Designing a nanobody against a Microviridae nonstructural protein

The surface this nanobody covers is a stretch of largely hydrophobic loop and a neighbouring helix, with charged side chains around the edges. It belongs to a nonstructural protein from unclassified Microviridae, possibly to just one domain of it. All structures and binding effects here are computed, not measured, and may be mistaken.

Target sequence: MKHVVCAVRDSAMGAYMRPFFVPSTGMAVRSFSDEVNRKGEDNAIASHPEDYEIWHVADFDDVSGAFVSPDVGCVRLARAKDLVKEAL

Starting nanobody: QVQLQESGGGLVQPGGSLRLSCAASGSINSNYDVGWYRQAPGKQREPVAISDWLGKLIYAEPVKGRFTISRDNAQNKVYLQMNSLKPEDTAVYYCWLSRVLTGRESWGQGTQVTVSS

The predicted pose of the binder on its target:
């Protein structure tokens, strides 16, 4: 079975944060959107949405034990700035 | 920064039970892994029970069937029900959480659990 691996990318630094497993790329985007819009302290993603993206970076095959790149390479799933909800 | 405060530790006889609580100063939602670690004298801190962000419960082998983790996201609390306690469960127990999307961790101050005759 293949397991989806995603990571937040800090485009100002040109680096990916710690990758994480998630059931689907759709759930990764939903969780990222929730973090973009979370009120509270210590939230660089919400404070600087121009700098953060959510990426599909690999699949993990639990039969072979291999991490494999998506066929088309890493895929940007969304940019934080496009997920900010307007206050109204 | 989320701050964590444990309570419910103490001295208990072998075979007894304790319920640990952890209060978080900020909202804990589905984007956090939460759990309990422990550190016995002269040993490394080790995971005890984790409730991951997807609802999976993971227990260290020595505590399976005796300990139950739960979380109450509405009240920002994490619990550890410890039954059938043994002297080898004596340790400082730490509440722990990690933001899944960033990997940032928060730790409590710890609460002492002592299981002794």
């Amino acid at each position: 079975m293949k397991h989806v691996v995603c990571a937040v990318r800090d485009s100002a630094m040109g680096a990916y944060m710690r990758p994480f497993f998630v059931p689907s790329t759709g759930m990764a985007v939903r969780s990222f959107s929730d973090e973009v819009n979370r009120k509270g302290e210590d939230n660089a993603i919400a404070s600087h949405p121009e700098d953060y993206e959510i990426w599909h970076v690999a699949d993990f095959d639990d039969v072979s034990g291999a991490f494999v790149s998506p066929d088309v390479g890493c895929v940007r799933l969304a940019r934080a700035k496009d997920l900010v909800k307007e206050a109204l | 920064q989320v701050q964590l405060q444990e309570s419910g530790g103490g001295l208990v006889q072998p075979g007894g039970s304790l319920r640990l609580s952890c209060a978080a100063s900020g909202s804990i939602n589905s984007n956090y892994d939460v759990g309990w670690y422990r550190q016995a004298p002269g040993k490394q801190r080790e995971p005890v029970a984790i409730s991951d962000w997807l609802g999976k419960l993971i227990y260290a082998e020595p505590v399976k069937g005796r300990f139950t983790i739960s979380r109450d996201n509405a009240q920002n609390k994490v619990y550890l029900q410890m039954n059938s306690l043994k002297p080898e469960d004596t340790a400082v127990y730490y509440c722990w959480l990690s933001r899944v999307l960033t990997g940032r961790e928060s730790w409590g101050q710890g609460t002492q659990v002592t299981v002794s005759s």

Residues are numbered sequentially along each chain, not by an antibody scheme. Each mutant is built on the running best and compared with it, beginning with the starting nanobody.

The first mutation is Leu54Lys in CDR2, where the leucine rests against the target's Pro23 and Met27. The predicted effect is strongly negative. No reliable binding pose emerges, probably because a charged side chain suits these nonpolar partners poorly.

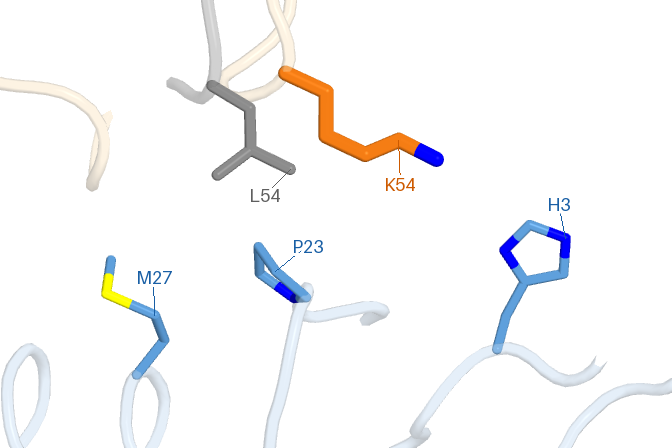
Leu54Lys near the target's Pro23 and Met27, with the old side chain gray, the new one orange and target residues blue. In every panel, a dashed line is a polar contact in that particular model; the text follows the consensus of the predictions, so the two can differ.

Val100Met, Leu101Val and Gly103Gln come together in CDR3. Val100 touches the target's Phe20, Leu101 lies against Val8, Phe20 and Glu35, and Gly103 grazes Arg18. This mutant ranks far lower, and its position on the target is uncertain. Reshaping the loop's hydrophobic tip may spoil its fit, though no single mutation can be blamed.

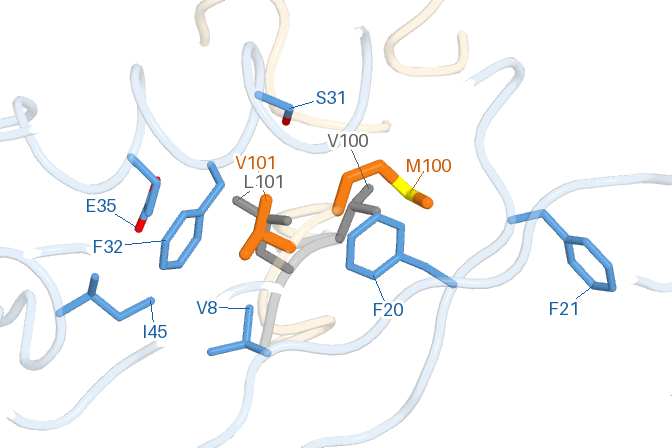
Leu101Val and Val100Met, with target residues including Val8, Phe20 and Glu35.

In CDR1, Asn31Ala replaces a side chain that hydrogen-bonds to the backbone of the target's Ser31. The mutant underperforms in silico and has no dependable pose. Alanine's side chain cannot make that bond, which suggests that the asparagine helps locate the nanobody on the helix.

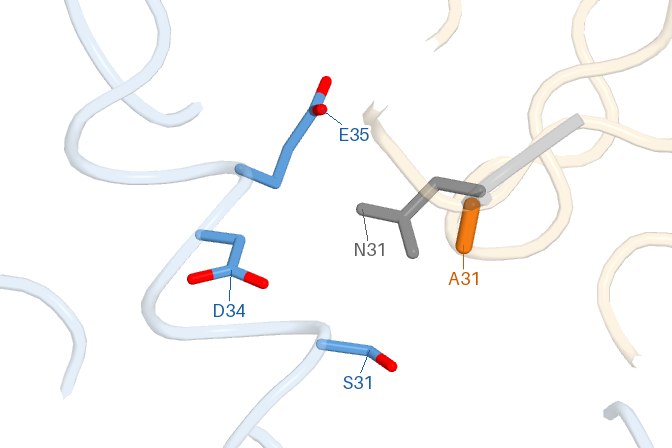
Asn31Ala beside the target's Ser31, Asp34 and Glu35.

Ser30Pro and Tyr32Val in CDR1 and Lys56Thr in CDR2 replace residues with no persistent target contact. The result is a large predicted gain, and this becomes the running best. Of the new residues, only Pro30 reaches the target, brushing Asp34. Elsewhere, Asn31 adds a hydrogen bond to the target's Ser31, and Leu101 trades Glu35 for Ser31 and Phe32, while Arg99 loses its bonds to Glu35 and Asp42. The benefit may come from a better-seated CDR1, perhaps stiffened by proline, but the mutations share the credit.

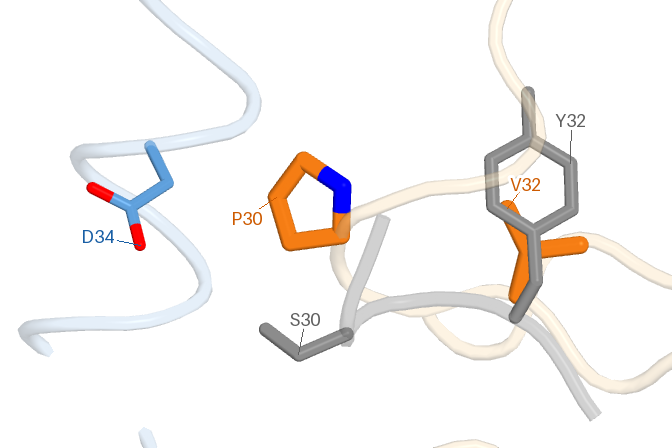
Ser30Pro and Tyr32Val, with the target's Asp34.

Ser98Asp changes a CDR3 serine that hydrogen-bonds to the target's Arg18. It is predicted to stabilize the complex and is carried forward. Asp98 forms a salt bridge with Arg18, the backbone of Val100 gains a hydrogen bond to the same arginine, and Leu101 regains Glu35. Pairing opposite charges is the likely source of the improvement.

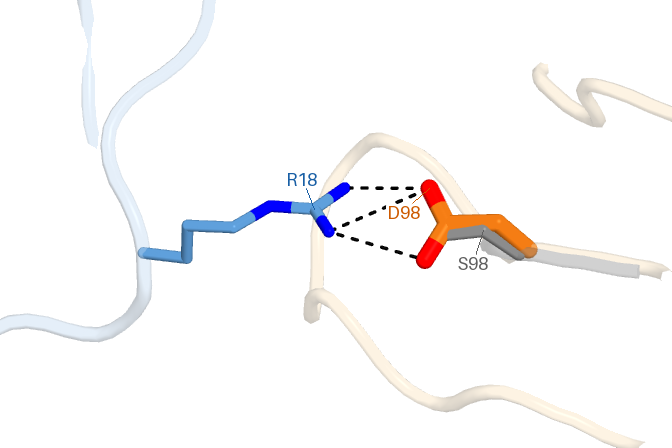
Ser98Asp opposite the target's Arg18.

The next mutant combines Asn31Leu, Leu101Ile and Thr102Ser. Asn31 now hydrogen-bonds to the target's Ser31 and Glu35, Leu101 nestles among Val8, Phe20, Ser31, Phe32 and Glu35, and Thr102 touches Met17. The predicted loss is large, with no trustworthy pose. Leucine cannot replace asparagine's hydrogen bonds, and isoleucine's different branching or serine's missing methyl may also cost packing.

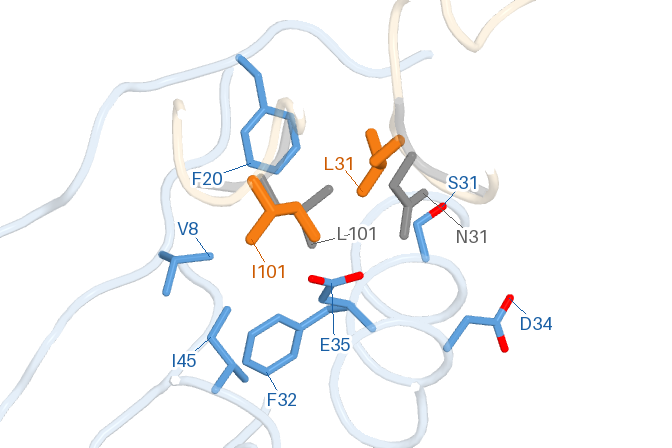
Leu101Ile and Asn31Leu, with target residues including Phe20, Ser31, Phe32 and Glu35.

Val100Phe, Gly103Arg and Arg104Pro all fall in CDR3. Val100 contacts the target's Phe20 and Arg18, Gly103 skims Arg18, and Arg104 forms a salt bridge with Asp42. The mutant underperforms badly in silico and cannot be placed with confidence. Extra bulk, a positive charge near Arg18 and a proline constraining the loop are all plausible causes.

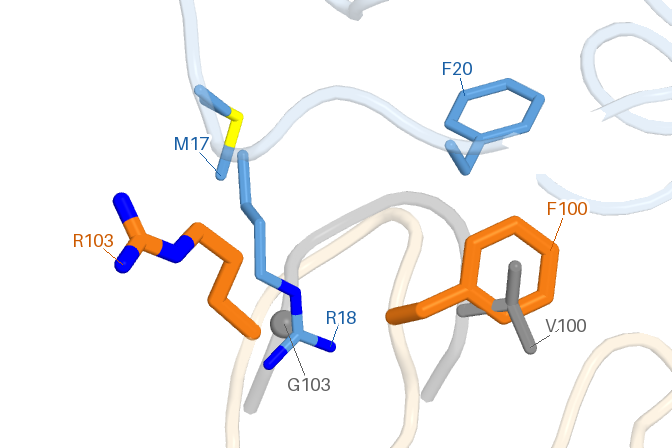
Val100Phe and Gly103Arg near the target's Met17, Arg18 and Phe20.

Trp53Leu and Leu54Trp swap two CDR2 neighbours, alongside Val100Gln. Trp53 covers the target's Phe20 and Val22, Leu54 meets Pro23 and Met27, and Val100 sits by Phe20 and Arg18. Together they are predicted to destabilize the complex severely, leaving the pose unresolved. The swap preserves composition but moves the bulk, so shape may matter here, although polar glutamine beside Phe20 could also be responsible.

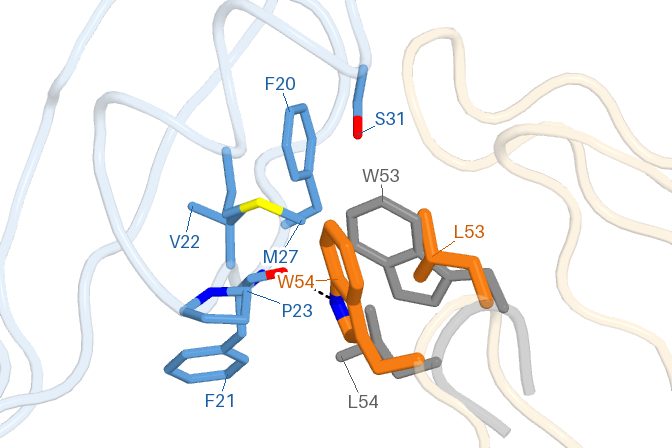
Leu54Trp and Trp53Leu, with target residues including Phe20, Val22, Pro23 and Met27.

Asn29Thr alters a CDR1 residue that makes no lasting contact with the target. It ranks about level with the running best and is not kept. The threonine also stays clear of the target, which fits the neutral result.

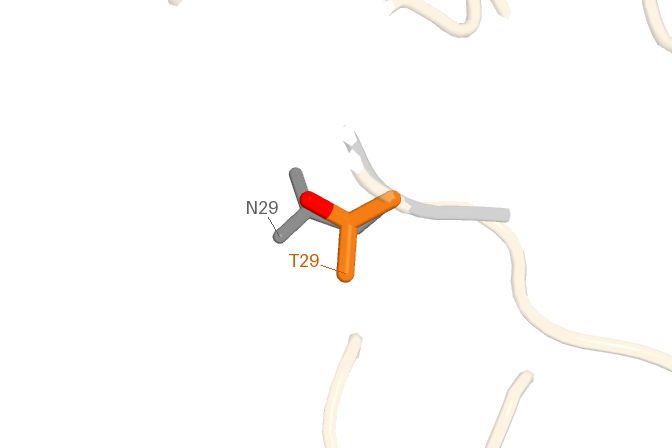
Asn29Thr, with no target residue close enough to be drawn.

Asn29Thr returns with Asp33Ser and Val34Ile, all at CDR1 positions without stable target contacts. This combination ranks higher and becomes the running best. Thr29 now grazes the target's Arg38 and Pro30 settles against it, while Asn31 loses one hydrogen bond to Ser31 and Val100 loses its bond to Arg18. Ser33 and Ile34 remain out of contact. Since Asn29Thr alone is neutral, one or both probably contribute, perhaps by adjusting the loop's shape.

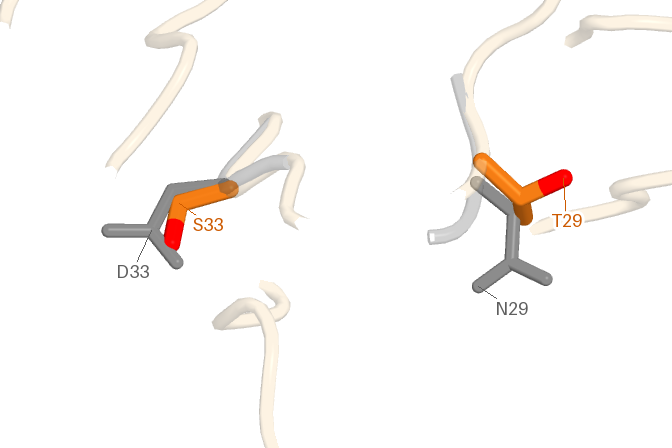
Asn29Thr and Asp33Ser, with no target residue near enough to appear.

Arg99Tyr replaces a CDR3 arginine that lies against the target's Arg38, close to its like charge. The predicted effect is negative. Tyrosine makes only glancing contact with Arg18 and Arg38, so lost packing may outweigh any relief from repulsion.

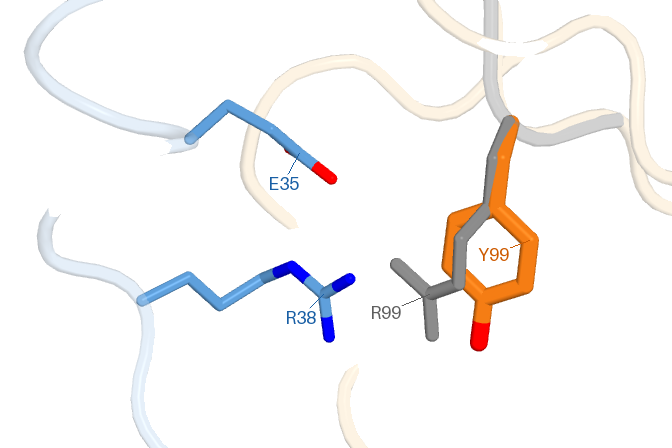
Arg99Tyr near the target's Glu35 and Arg38.

Next come Pro30Glu, Leu54Phe and Gly103Glu. Pro30 leans on the target's Asp34 and Arg38, Leu54 on Pro23 and Met27, and Gly103 just reaches Arg18. The mutant ranks much lower. Yet Phe54 adds Val22 to its partners, Glu103 hydrogen-bonds to the backbone of Arg18, and Thr102 reaches Ile45. Against that, Leu101 loses Ser31, and Glu30 only brushes Asp34, Glu35 and Arg38. Replacing proline with an acid near other acids may be costly, but the contacts do not clearly explain so large a drop.

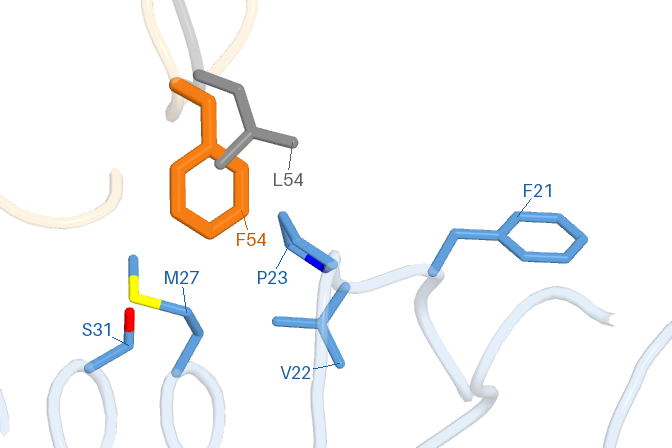
Leu54Phe, with target residues including Val22, Pro23 and Met27.

Pro30Ala, Leu54Gln and Arg99Glu change the residues lying against the target's Asp34 and Arg38, Pro23 and Met27, and Arg38, respectively. A large predicted loss follows. Ala30 falls out of contact, Gln54 keeps only Pro23, and Asn31 loses its hydrogen bond to Glu35. Glu99 ends up near Glu35, exchanging one like-charge pairing for another. Thinner packing and this repulsion could both contribute.

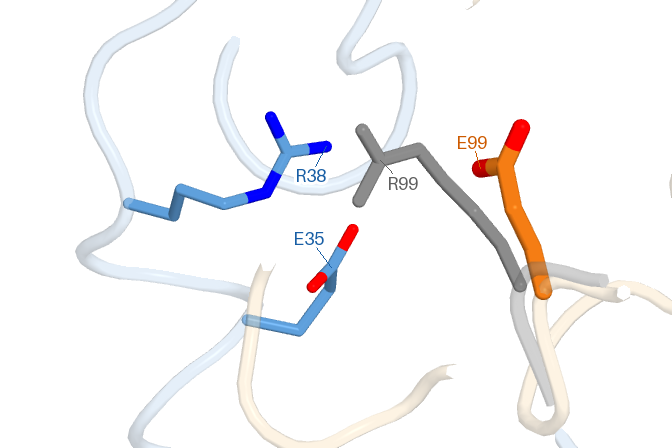
Arg99Glu beside the target's Glu35 and Arg38.

Pro30Asp, Trp53Leu and Asp98Gln span all three CDRs. Pro30 contacts the target's Asp34 and Arg38, Trp53 covers Phe20 and Val22, and Asp98 pairs with Arg18. The predicted effect is strongly negative, and no convincing pose is found. Each mutation has a possible cost: an acid near Asp34, less hydrophobic cover, and no charge to match Arg18.

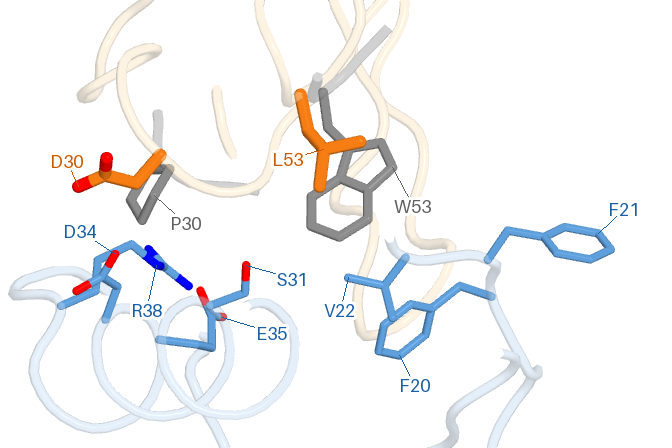
Trp53Leu and Pro30Asp, with target residues including Phe20, Val22, Asp34 and Arg38.

Leu101Tyr alters the side chain lodged among the target's Val8, Phe20, Ser31, Phe32 and Glu35. It underperforms in silico. Tyrosine keeps these partners, reaches the target's Ile54 and hydrogen-bonds to the backbone of Ala28 and Phe32, while the binder's Asn31 loses its packing against Ser31. The larger ring may crowd the pocket, and burying its hydroxyl may cost more than the new bonds repay.

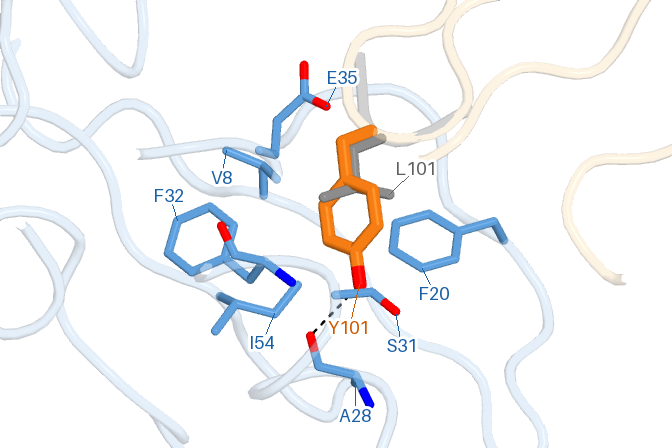
Leu101Tyr among target residues including Val8, Phe20, Ala28, Phe32 and Ile54.

Pro30Ser and Ile34Val restore starting residues, and Asp98Leu accompanies them. Pro30 touches the target's Asp34 and Arg38, Ile34 has no regular partner on the target, and Asp98 bridges to Arg18. The mutant ranks lower. Ser30 loses contact and Leu98 hardly meets Arg18, though Asn31 regains a hydrogen bond to Ser31. Losing the salt bridge probably contributes, given the earlier predicted gain from Ser98Asp alone.

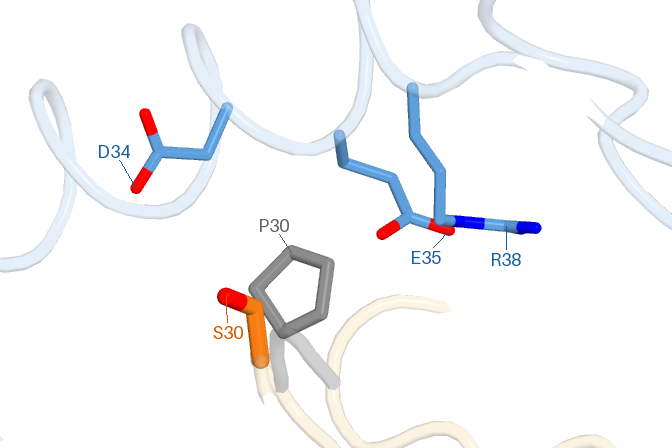
Pro30Ser near the target's Asp34, Glu35 and Arg38.

Arg104Ile replaces the CDR3 arginine paired with the target's Asp42. The predicted effect is neutral, and the running best stays. Isoleucine makes no sustained contact, so this salt bridge seems to add little, perhaps because water competes for charges at the interface's edge.

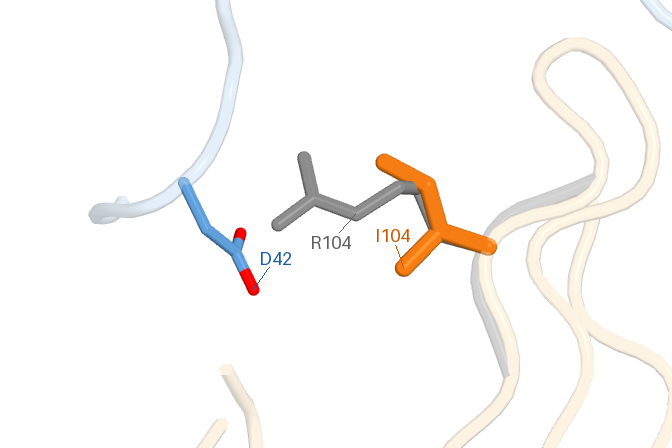
Arg104Ile near the target's Asp42.

The best design overall carries Asn29Thr, Ser30Pro, Tyr32Val, Asp33Ser, Val34Ile, Lys56Thr and Ser98Asp. It far outperforms the starting nanobody in silico, and its interface is predicted with confidence.

Final nanobody: QVQLQESGGGLVQPGGSLRLSCAASGSITPNVSIGWYRQAPGKQREPVAISDWLGTLIYAEPVKGRFTISRDNAQNKVYLQMNSLKPEDTAVYYCWLDRVLTGRESWGQGTQVTVSS

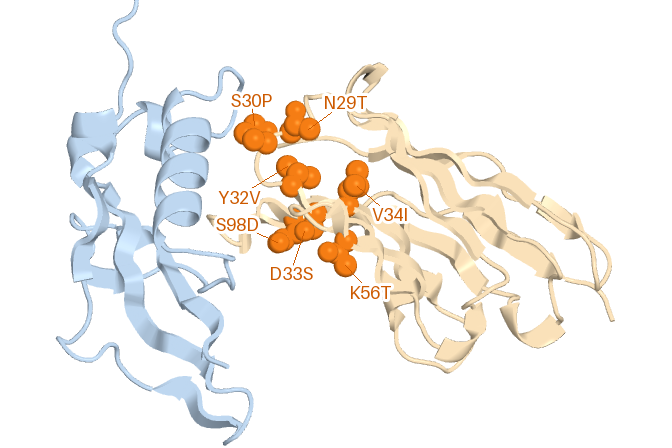
The whole final complex, with the target pale blue, the binder pale orange and side chains that differ from the start as orange spheres.

The predictions favor a binder that covers this target's nonpolar surface with closely fitting side chains: leucine at 101 in the pocket lined by Val8, Phe20 and Phe32, and leucine at 54 against Pro23 and Met27. Trp53, Val100 and Thr102 complete the cover over the target's Phe20, Val22 and Met17, though none is tested alone. Around this core, they favor asparagine at 31 to hydrogen-bond with the helix, aspartate at 98 to pair with Arg18, and arginine over tyrosine at 99 beside Arg38. Proline at 30 belongs to a favored set of CDR1 changes whose effects may be largely indirect, while the salt bridge from position 104 appears dispensable. The changes to avoid, on these predictions, are lysine at 54, tyrosine at 101 despite its extra contacts, and the loss of hydrogen bonding at 31 or of negative charge at 98.